# Mutating a minibinder against the group 2 truncated hemoglobin YjbI

Target, bacterial YjbI: MQIQEPQKNTELPDNQTDLDAGGESLVFGEGDGSFQAAGGEAGLQDLVADFYRIMGERPDARRVHGMHSDAEEVSVDKLARFLSGWLGGPKRYREKYGKIHIPQAHRHLDIGVEERDAWLNCMKEAIDLQPYTPEFKTYLIAQLRVPAERSRTR

Starting binder: MSYKNVNLDDFKDVDDFIEFLEDLFEEFGFNFFHKLYTELSSLSKEFIKEAVEELVKALKKGENPESAIYAFLERISKAYKESQ

Co-folded model of the target and the binder:
Amino acid sequence: MQIQEPQKNTELPDNQTDLDAGGESLVFGEGDGSFQAAGGEAGLQDLVADFYRIMGERPDARRVHGMHSDAEEVSVDKLARFLSGWLGGPKRYREKYGKIHIPQAHRHLDIGVEERDAWLNCMKEAIDLQPYTPEFKTYLIAQLRVPAERSRTR
Amino acid sequence: MSYKNVNLDDFKDVDDFIEFLEDLFEEFGFNFFHKLYTELSSLSKEFIKEAVEELVKALKKGENPESAIYAFLERISKAYKESQ
Repeated sequence: MQIQEPQKNTELPDNQTDLDAGGESLVFGEGDGSFQAAGGEAGLQDLVADFYRIMGERPDARRVHGMHSDAEEVSVDKLARFLSGWLGGPKRYREKYGKIHIPQAHRHLDIGVEERDAWLNCMKEAIDLQPYTPEFKTYLIAQLRVPAERSRTR
Repeated sequence: MSYKNVNLDDFKDVDDFIEFLEDLFEEFGFNFFHKLYTELSSLSKEFIKEAVEELVKALKKGENPESAIYAFLERISKAYKESQ
């Protein structure tokens, strides 16, 4: 059983108590609360690395995986940096890659319901591997469903 | 600077408003992050257009950008909570 401490580190503390007892210093969606709940930059690297590994393994993700033109380590870096700012942390994507608009970034891709679902399935599986609280796991996938749906082109 | 010459009647969907707001928030140093994205995605295009129009109007009149953006954020958050 992991005992949670209120301080940030590279291995996000797994808060196994309810939100009042174990996550009382983190308010999802305010300040950098979601970023810290995801384990900061290091936790996001772990999440996204698992996500792309899973995407390469799952048959239902073959099309969406094939849409990535970058080397996989670049794709991992891009998504991890994007999520940092998107969750209220430092804007690491902008620092290295410049500005991004979620809808515009995907307008050239043939993304239907199947590709959206494959992306979310991979992300759900990756989230489940992380030392996140059950509450944050539920919250994060729900929040990511929104940009995943808005990335559909058909 | 994009807000000074914007024609919001040309915006076709919520995504156009989101892209505009991302640029605007960046210009004034505000974070456009997942909570706002979620809130805007649940509101009607018509309501978002009205809120953005008031924000742009305030900025064009020279109102304090921080105050104008906070008023916009409050309006969106309130509408989102009422729709839940």

All structures and binding outcomes here were predicted by computation, and none was measured.

## E19L, F33N and K35R

Predicted affinity rose with these mutations. In the binder's first helix, Leu19 still lay against target His101 but gave up glutamate's salt bridge to Arg107. Loop residue Phe33 had rested on target Gly29, Trp86 and Gly88, whereas Asn33 hydrogen-bonded to the Gly29 backbone. In the second helix, Arg35 kept lysine's contact with Gly29 and added a hydrogen bond to target Asn15 and a salt bridge to Glu30.

The new polar links may have outweighed the losses, though the pose also shifted. This mutant became the running best.

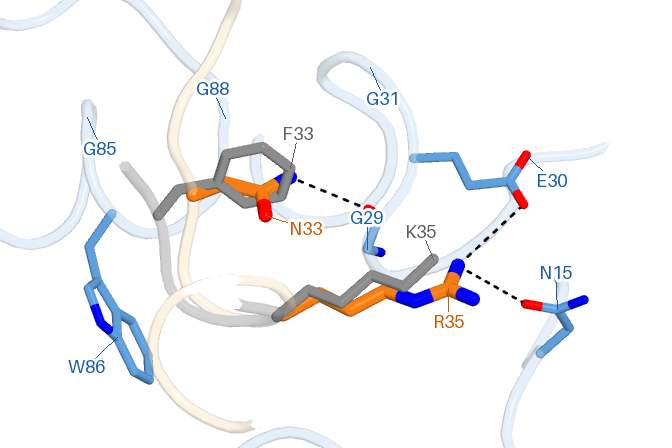
F33N and K35R near target Asn15, Gly29, Glu30 and Trp86, with old side chains gray, new ones orange and target residues blue. The close-ups each come from a single predicted structure, whose polar contacts are dashed; the text follows the consensus of the predictions, so the two can differ.

## H34Y and Y37F

This pair sent predicted affinity down sharply. In the binder's second helix, His34 had hydrogen-bonded to target Ser34, Tyr139 and the Trp86 backbone, while Tyr37 lay against Ile102, Val146 and Pro147 and hydrogen-bonded to Arg150. The mutant could not be placed reliably. Tyrosine may have been too large for the histidine's site, and phenylalanine lacks a hydrogen-bonding hydroxyl.

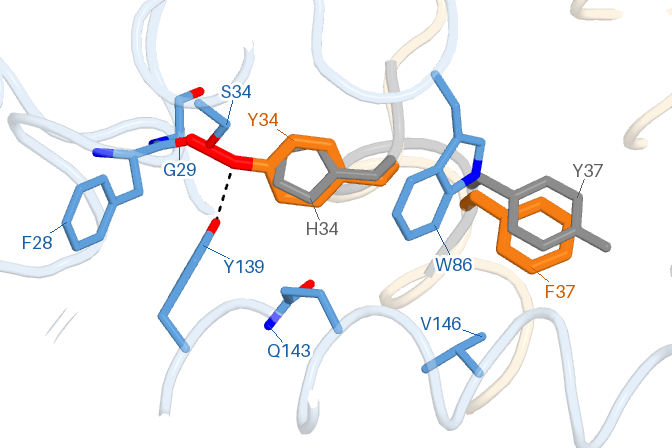
H34Y and Y37F near target Ser34, Trp86, Tyr139 and Val146.

## E22Y and H34Q

Predicted affinity fell steeply, and no dependable pose emerged. Binder Glu22, in the first helix, had only grazed target Arg94 and Ile100, so losing His34 seems the likelier cause. Glutamine can form hydrogen bonds, but lacks the flat ring that had nestled among target Trp86, Leu87, Tyr139 and Gln143.

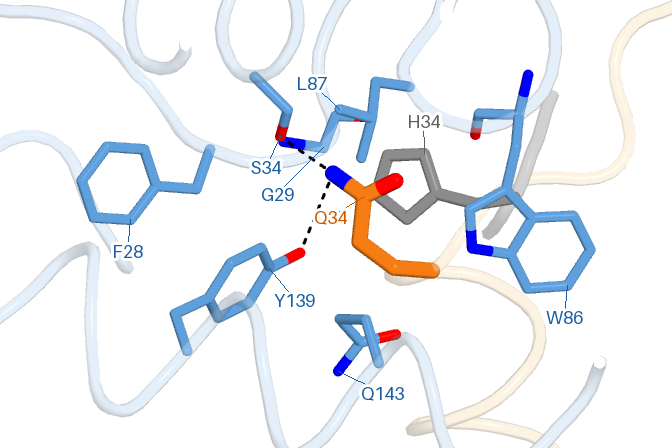
H34Q near target Ser34, Trp86, Tyr139 and Gln143.

## D15I and E26L

The mutant's predicted affinity fell. Both mutations removed acids from the binder's first helix: Asp15 had formed a salt bridge with target Arg150, and Glu26 with Arg94. Hydrocarbon side chains cannot pair with arginine's charge, a plausible explanation, although the mutant's pose was too uncertain to confirm it.

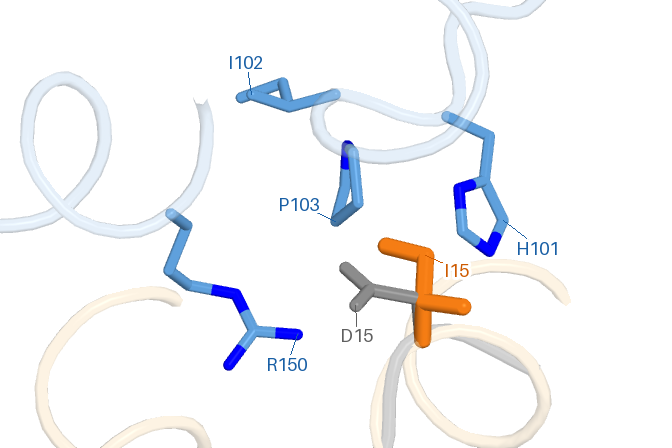
D15I near target His101, Pro103 and Arg150, with the mutant laid onto the earlier design's pose.

## D23K and F32V

Here predicted affinity dropped. Asp23, in the binder's first helix, had formed salt bridges with target Arg94 and Lys99, while Lys23 found no lasting partner, as might be expected of a positive charge facing a basic patch. Loop position 32 made only marginal contact with either side chain. Binder Glu26 picked up a salt bridge to Lys99, but binder Asn33 lost its hydrogen bond to target Gly29.

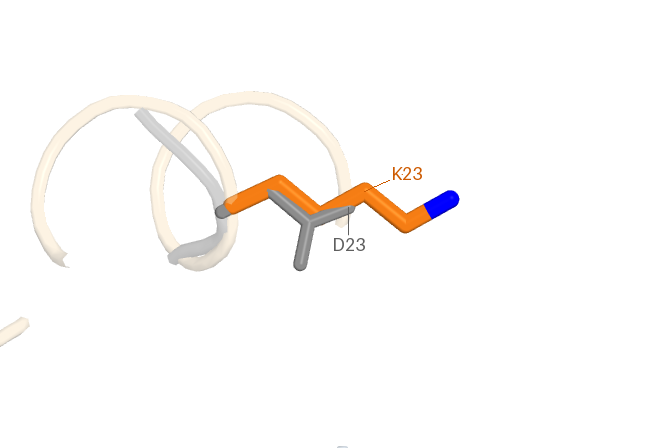
D23K, with the old binder laid onto the new pose and no target residue close enough to draw.

## D15E and S41A

Together these produced a large rise in predicted affinity. Binder Glu15 preserved the salt bridge to target Arg150 and the contacts with His101 and Pro103, and added a hydrogen bond to the Ile102 backbone. In the second helix, Ala41 settled against Arg150, which serine had only brushed. A small nonpolar group may suit the hydrocarbon stretch of that arginine.

Binder Asn33 also gained a hydrogen bond to the target Gly31 backbone. Both mutations were carried forward in the new running best.

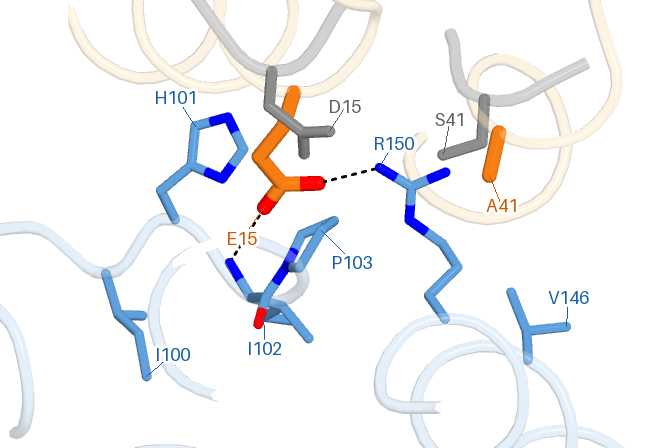
D15E and S41A near target His101, Ile102, Pro103 and Arg150.

## E15V, Y70N and S77N

Predicted affinity plunged, and the binder's placement became uncertain. Valine at binder position 15 could supply neither the salt bridge to target Arg150 nor the side-chain hydrogen bond to Ile102. In the binder's fourth helix, Tyr70 had hydrogen-bonded to the target Asn9 backbone and Ser77 had skimmed Leu12. The lost acid was a likely contributor, but was not tested alone.

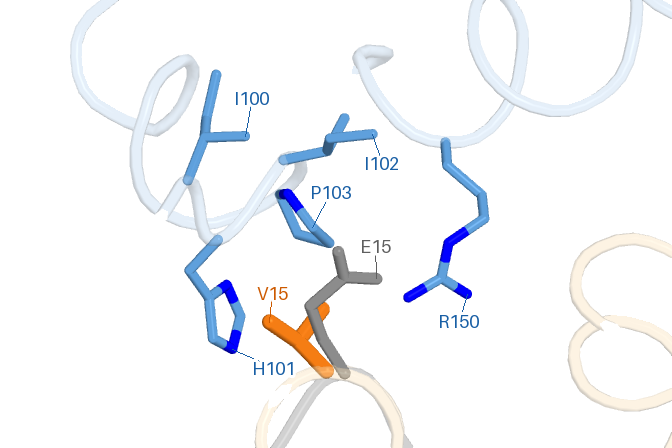
E15V near target His101, Ile102 and Arg150, with the mutant laid onto the earlier design's pose.

## D13E and E15D

Predicted affinity climbed substantially. In the loop before the binder's first helix, Asp13 had hydrogen-bonded to target His101. The longer Glu13 kept that bond, lay against the histidine and reached Arg107 to form a salt bridge. Restoring Asp15 sacrificed the bond to the Ile102 backbone but retained the pairing with Arg150, suggesting that either acid could serve there.

Elsewhere, binder Asn31 gained a hydrogen bond to target Lys91. This mutant took over as the running best.

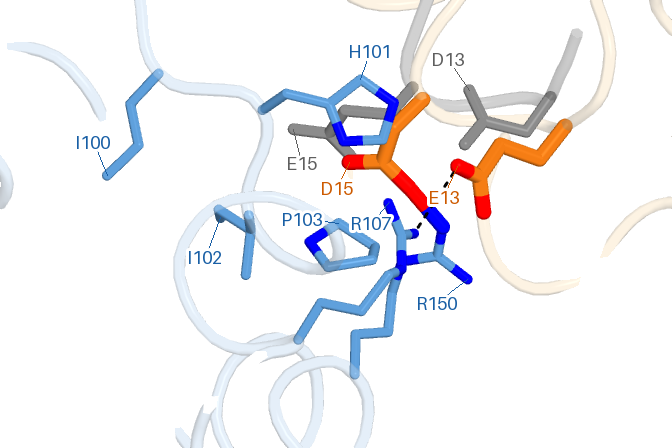
D13E and E15D near target His101, Pro103, Arg107 and Arg150.

## F28V, F32I and K81H

A large fall in predicted affinity followed. Binder Phe28, in the first helix, and Lys81, in the fourth, had been only loosely in touch with the target, and Ile32 kept the backbone hydrogen bond to target Lys91. These small local differences did not explain the result. The pose moved, however, and binder Asp16, Asn31 and Tyr37 lost contacts, so the phenylalanines may have been supporting the binder's own shape.

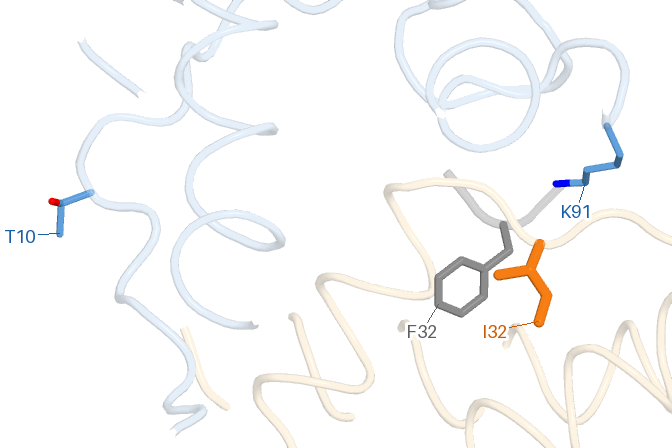
F32I near target Thr10 and Lys91.

## G29Y, N33Q and H34L

These mutations lowered predicted affinity greatly. Binder Gly29, in the loop between the first two helices, had shared a backbone hydrogen bond with target Lys8, whereas Tyr29 lay against Lys91 and Arg94. Gln33 kept the bond to target Gly31 but lost that to target Gly29. Leu34 remained beside Trp86 but could not hydrogen-bond to Ser34 or Tyr139.

The pose shifted, and binder Glu13 left His101 and Arg107. New salt bridges from binder Glu22 and Glu26 apparently could not compensate.

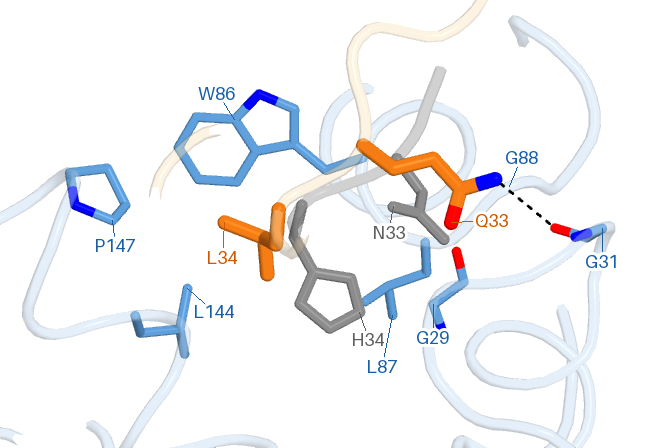
N33Q and H34L near target Gly29, Gly31, Trp86 and Pro147.

## V14A and N33S

Predicted affinity was much lower for this mutant. Binder position 14, in the first helix, stayed at the fringe of target Arg150. Ser33 hydrogen-bonded to target Glu11 in place of the Gly29 and Gly31 backbones, and nearby binder Asn31 lost its bonds to Gly88 and Lys91. Asparagine's length and amide may have held this loop in register, though V14A could also have contributed.

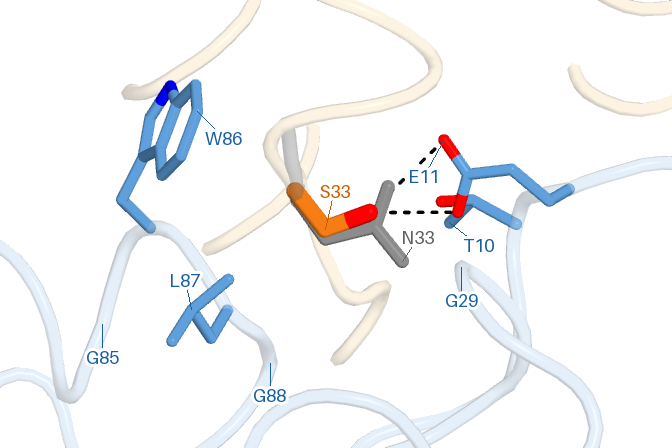
N33S near target Glu11, Gly29 and Gly88.

## D15I, E22D and R35N

The combination caused a steep fall in predicted affinity and left no trustworthy pose. Binder Ile15 again removed the charge facing target Arg150, and Asn35 was probably too short to match arginine's reach across target Glu11, Asn15 and Gly29. Binder Glu22 had made little contact to lose.

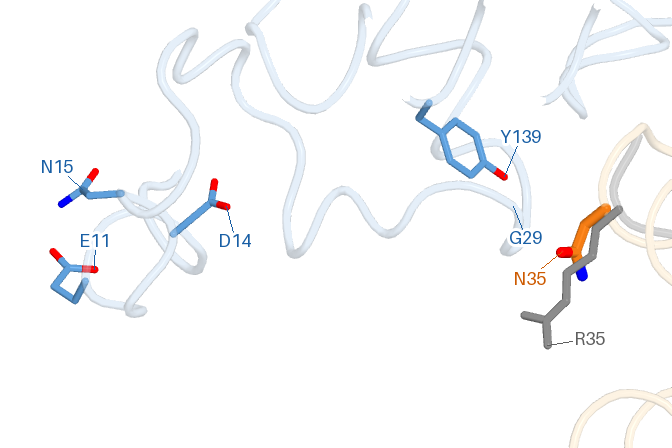
R35N near target Glu11, Asn15 and Gly29.

## D23R and F30W

Predicted affinity dropped heavily, with no reliable placement of the binder. Arg23 put a positive charge where aspartate had paired with target Arg94 and Lys99, as lysine had done earlier. Trp30 enlarged a binder loop residue that had rested against target Lys8 and Thr10. Repulsion, crowding or both may have been responsible.

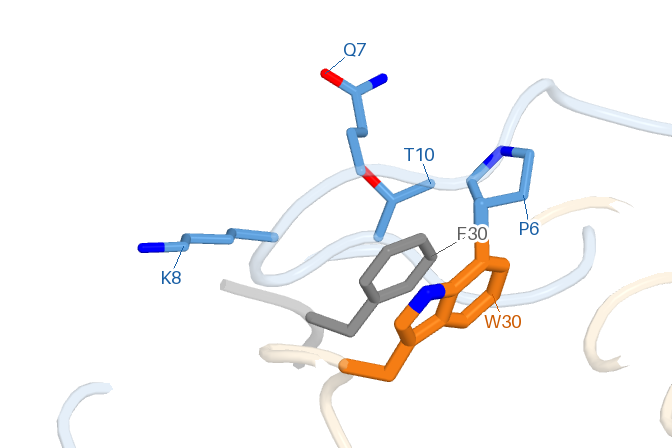
F30W near target Gln7, Lys8 and Thr10.

## Y70E and S77R

Predicted affinity was essentially unchanged. On the binder's fourth helix, Tyr70 had only brushed target Lys8 and Asn9, and Ser77 only Leu12. Neither replacement made a persistent contact. Although the pose shifted, these peripheral positions seemed to tolerate charged side chains. The running best stayed as it was.

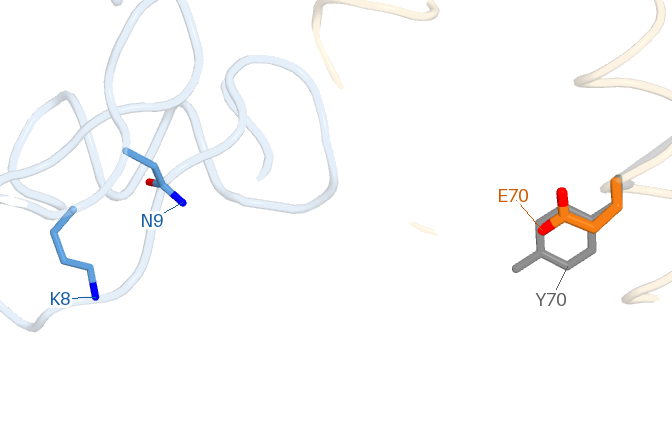
Y70E near target Lys8 and Asn9.

## F30W and R35H

This mutant lost a great deal of predicted affinity. Binder Trp30 failed to keep phenylalanine's contacts with target Lys8 and Thr10. His35 hydrogen-bonded to target Tyr139 but let go of Glu11 and Asn15. As the pose changed, binder Asn31 and Asn33 also lost hydrogen bonds, suggesting that the loop's fit depended on its neighbors.

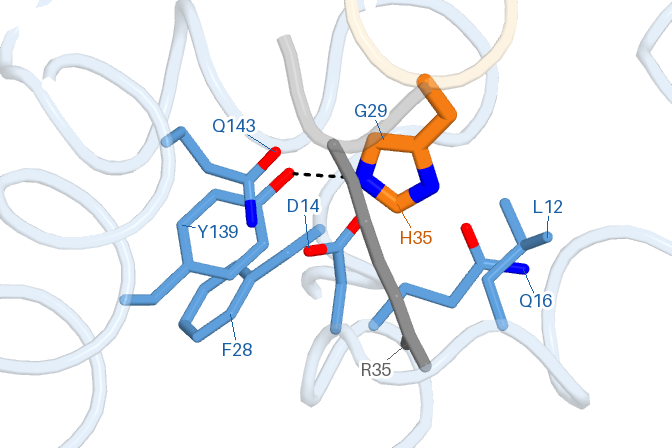
R35H near target Asp14, Gly29 and Tyr139.

## L19I, R35K and Y70R

Predicted affinity fell markedly. Binder Lys35 kept the positive charge and the contact with target Gly29, but lost Glu11 and Asn15, hinting that arginine's broader, hydrogen-bonding tip mattered. Ile19 touched target Pro103 and Gln104 as well as His101, and Arg70 made no stable contact. In the altered pose, binder Glu13 separated from His101 and Arg107, which may also have been costly.

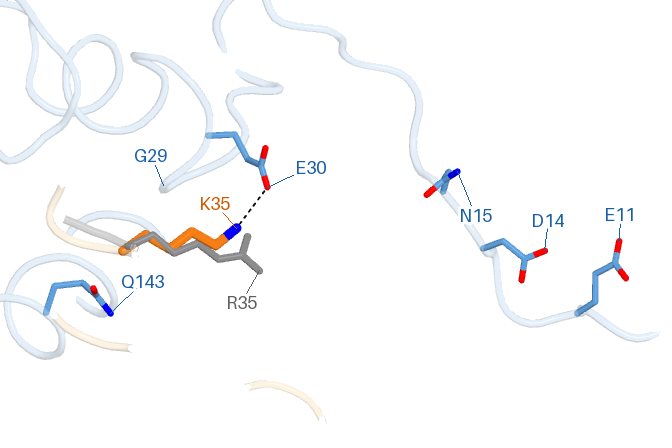
R35K near target Glu11, Asn15 and Gly29.

## G29A and N31R

The result was a sharp decline in predicted affinity. Binder Ala29 retained the backbone bond to target Lys8. Arg31 kept bonds to target Lys8, Thr10 and Gly88, but lost asparagine's contact with Gln7 and its hydrogen bond to Lys91, and binder Asn33 released target Gly31. Arginine cannot accept a hydrogen bond from lysine as an amide can, and alanine may have strained a turn suited to glycine.

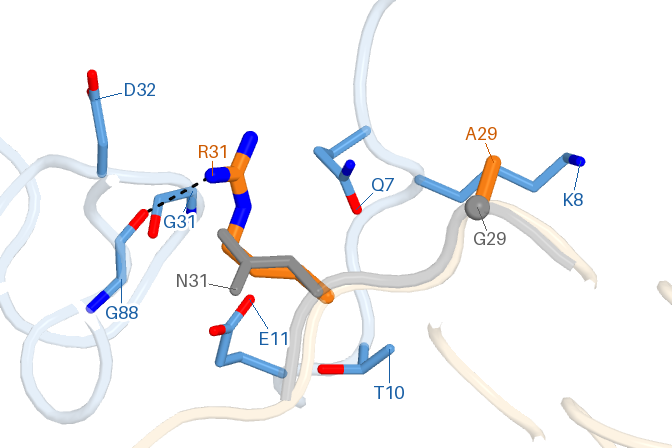
G29A and N31R near target Gln7, Lys8, Thr10 and Gly88.

## N31H and Y37M

With this pair, predicted affinity fell a long way. Binder His31 touched target Gln7 and Lys91 but kept none of asparagine's hydrogen bonds. Met37 still lay against target Val146, Pro147 and Arg150, yet lost the Ile102 contact and the hydrogen bond to Arg150. The pose shifted and binder Glu13 lost its partners. Nonpolar contact alone seemed a poor substitute for the polar links.

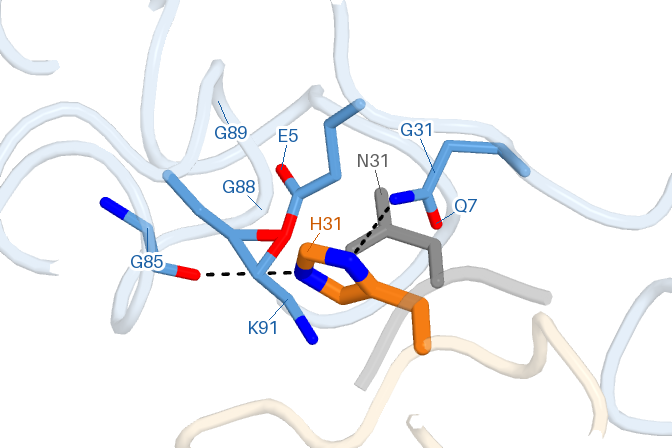
N31H near target Gln7, Gly88 and Lys91.

## The best design and what YjbI favors

The best design overall came from the D13E and E15D mutant. It differed from the start by D13E, E19L, F33N, K35R and S41A, with a confidently modelled interface and much higher predicted affinity.

Final binder: MSYKNVNLDDFKEVDDFILFLEDLFEEFGFNFNHRLYTELASLSKEFIKEAVEELVKALKKGENPESAIYAFLERISKAYKESQ

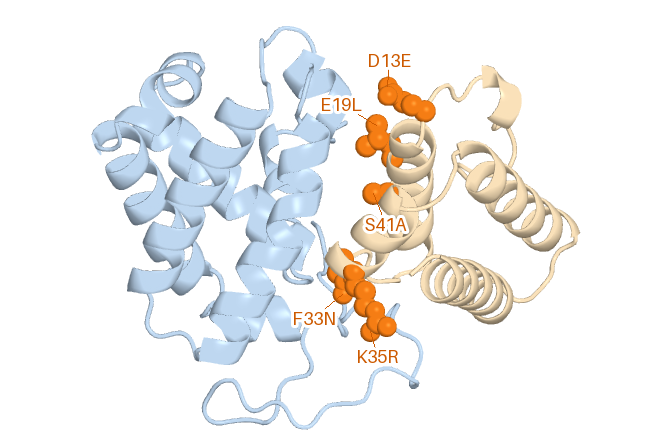
The whole final complex, with the target pale blue, the binder pale orange and side chains that differ from the start as orange spheres.

Because mutations came in groups, the preferences at single positions are inferences. Along and just before the binder's first helix, the predictions favor acids facing the target's basic residues: Glu13 for Arg107, aspartate or glutamate at 15 for Arg150, and Asp23 for Arg94 and Lys99. Binder Asp16 and Leu19 help surround target His101.

In the following loop, they favor Gly29, Phe30, Asn31 and Asn33, which fit the target's N-terminal segment and the loops around its Gly31 and Gly88. In the second helix, they favor His34 for hydrogen bonding beside target Trp86 and Tyr139, Arg35 for reaching target Asn15, and Tyr37 and a small Ala41 against Arg150.

The predictions argue against hydrophobic residues at binder position 15, positive charge at 23, tryptophan at 30, and replacing Asn31, Asn33, His34, Arg35 or Tyr37, even with similar side chains. Binder positions 70 and 77 appear to offer more freedom.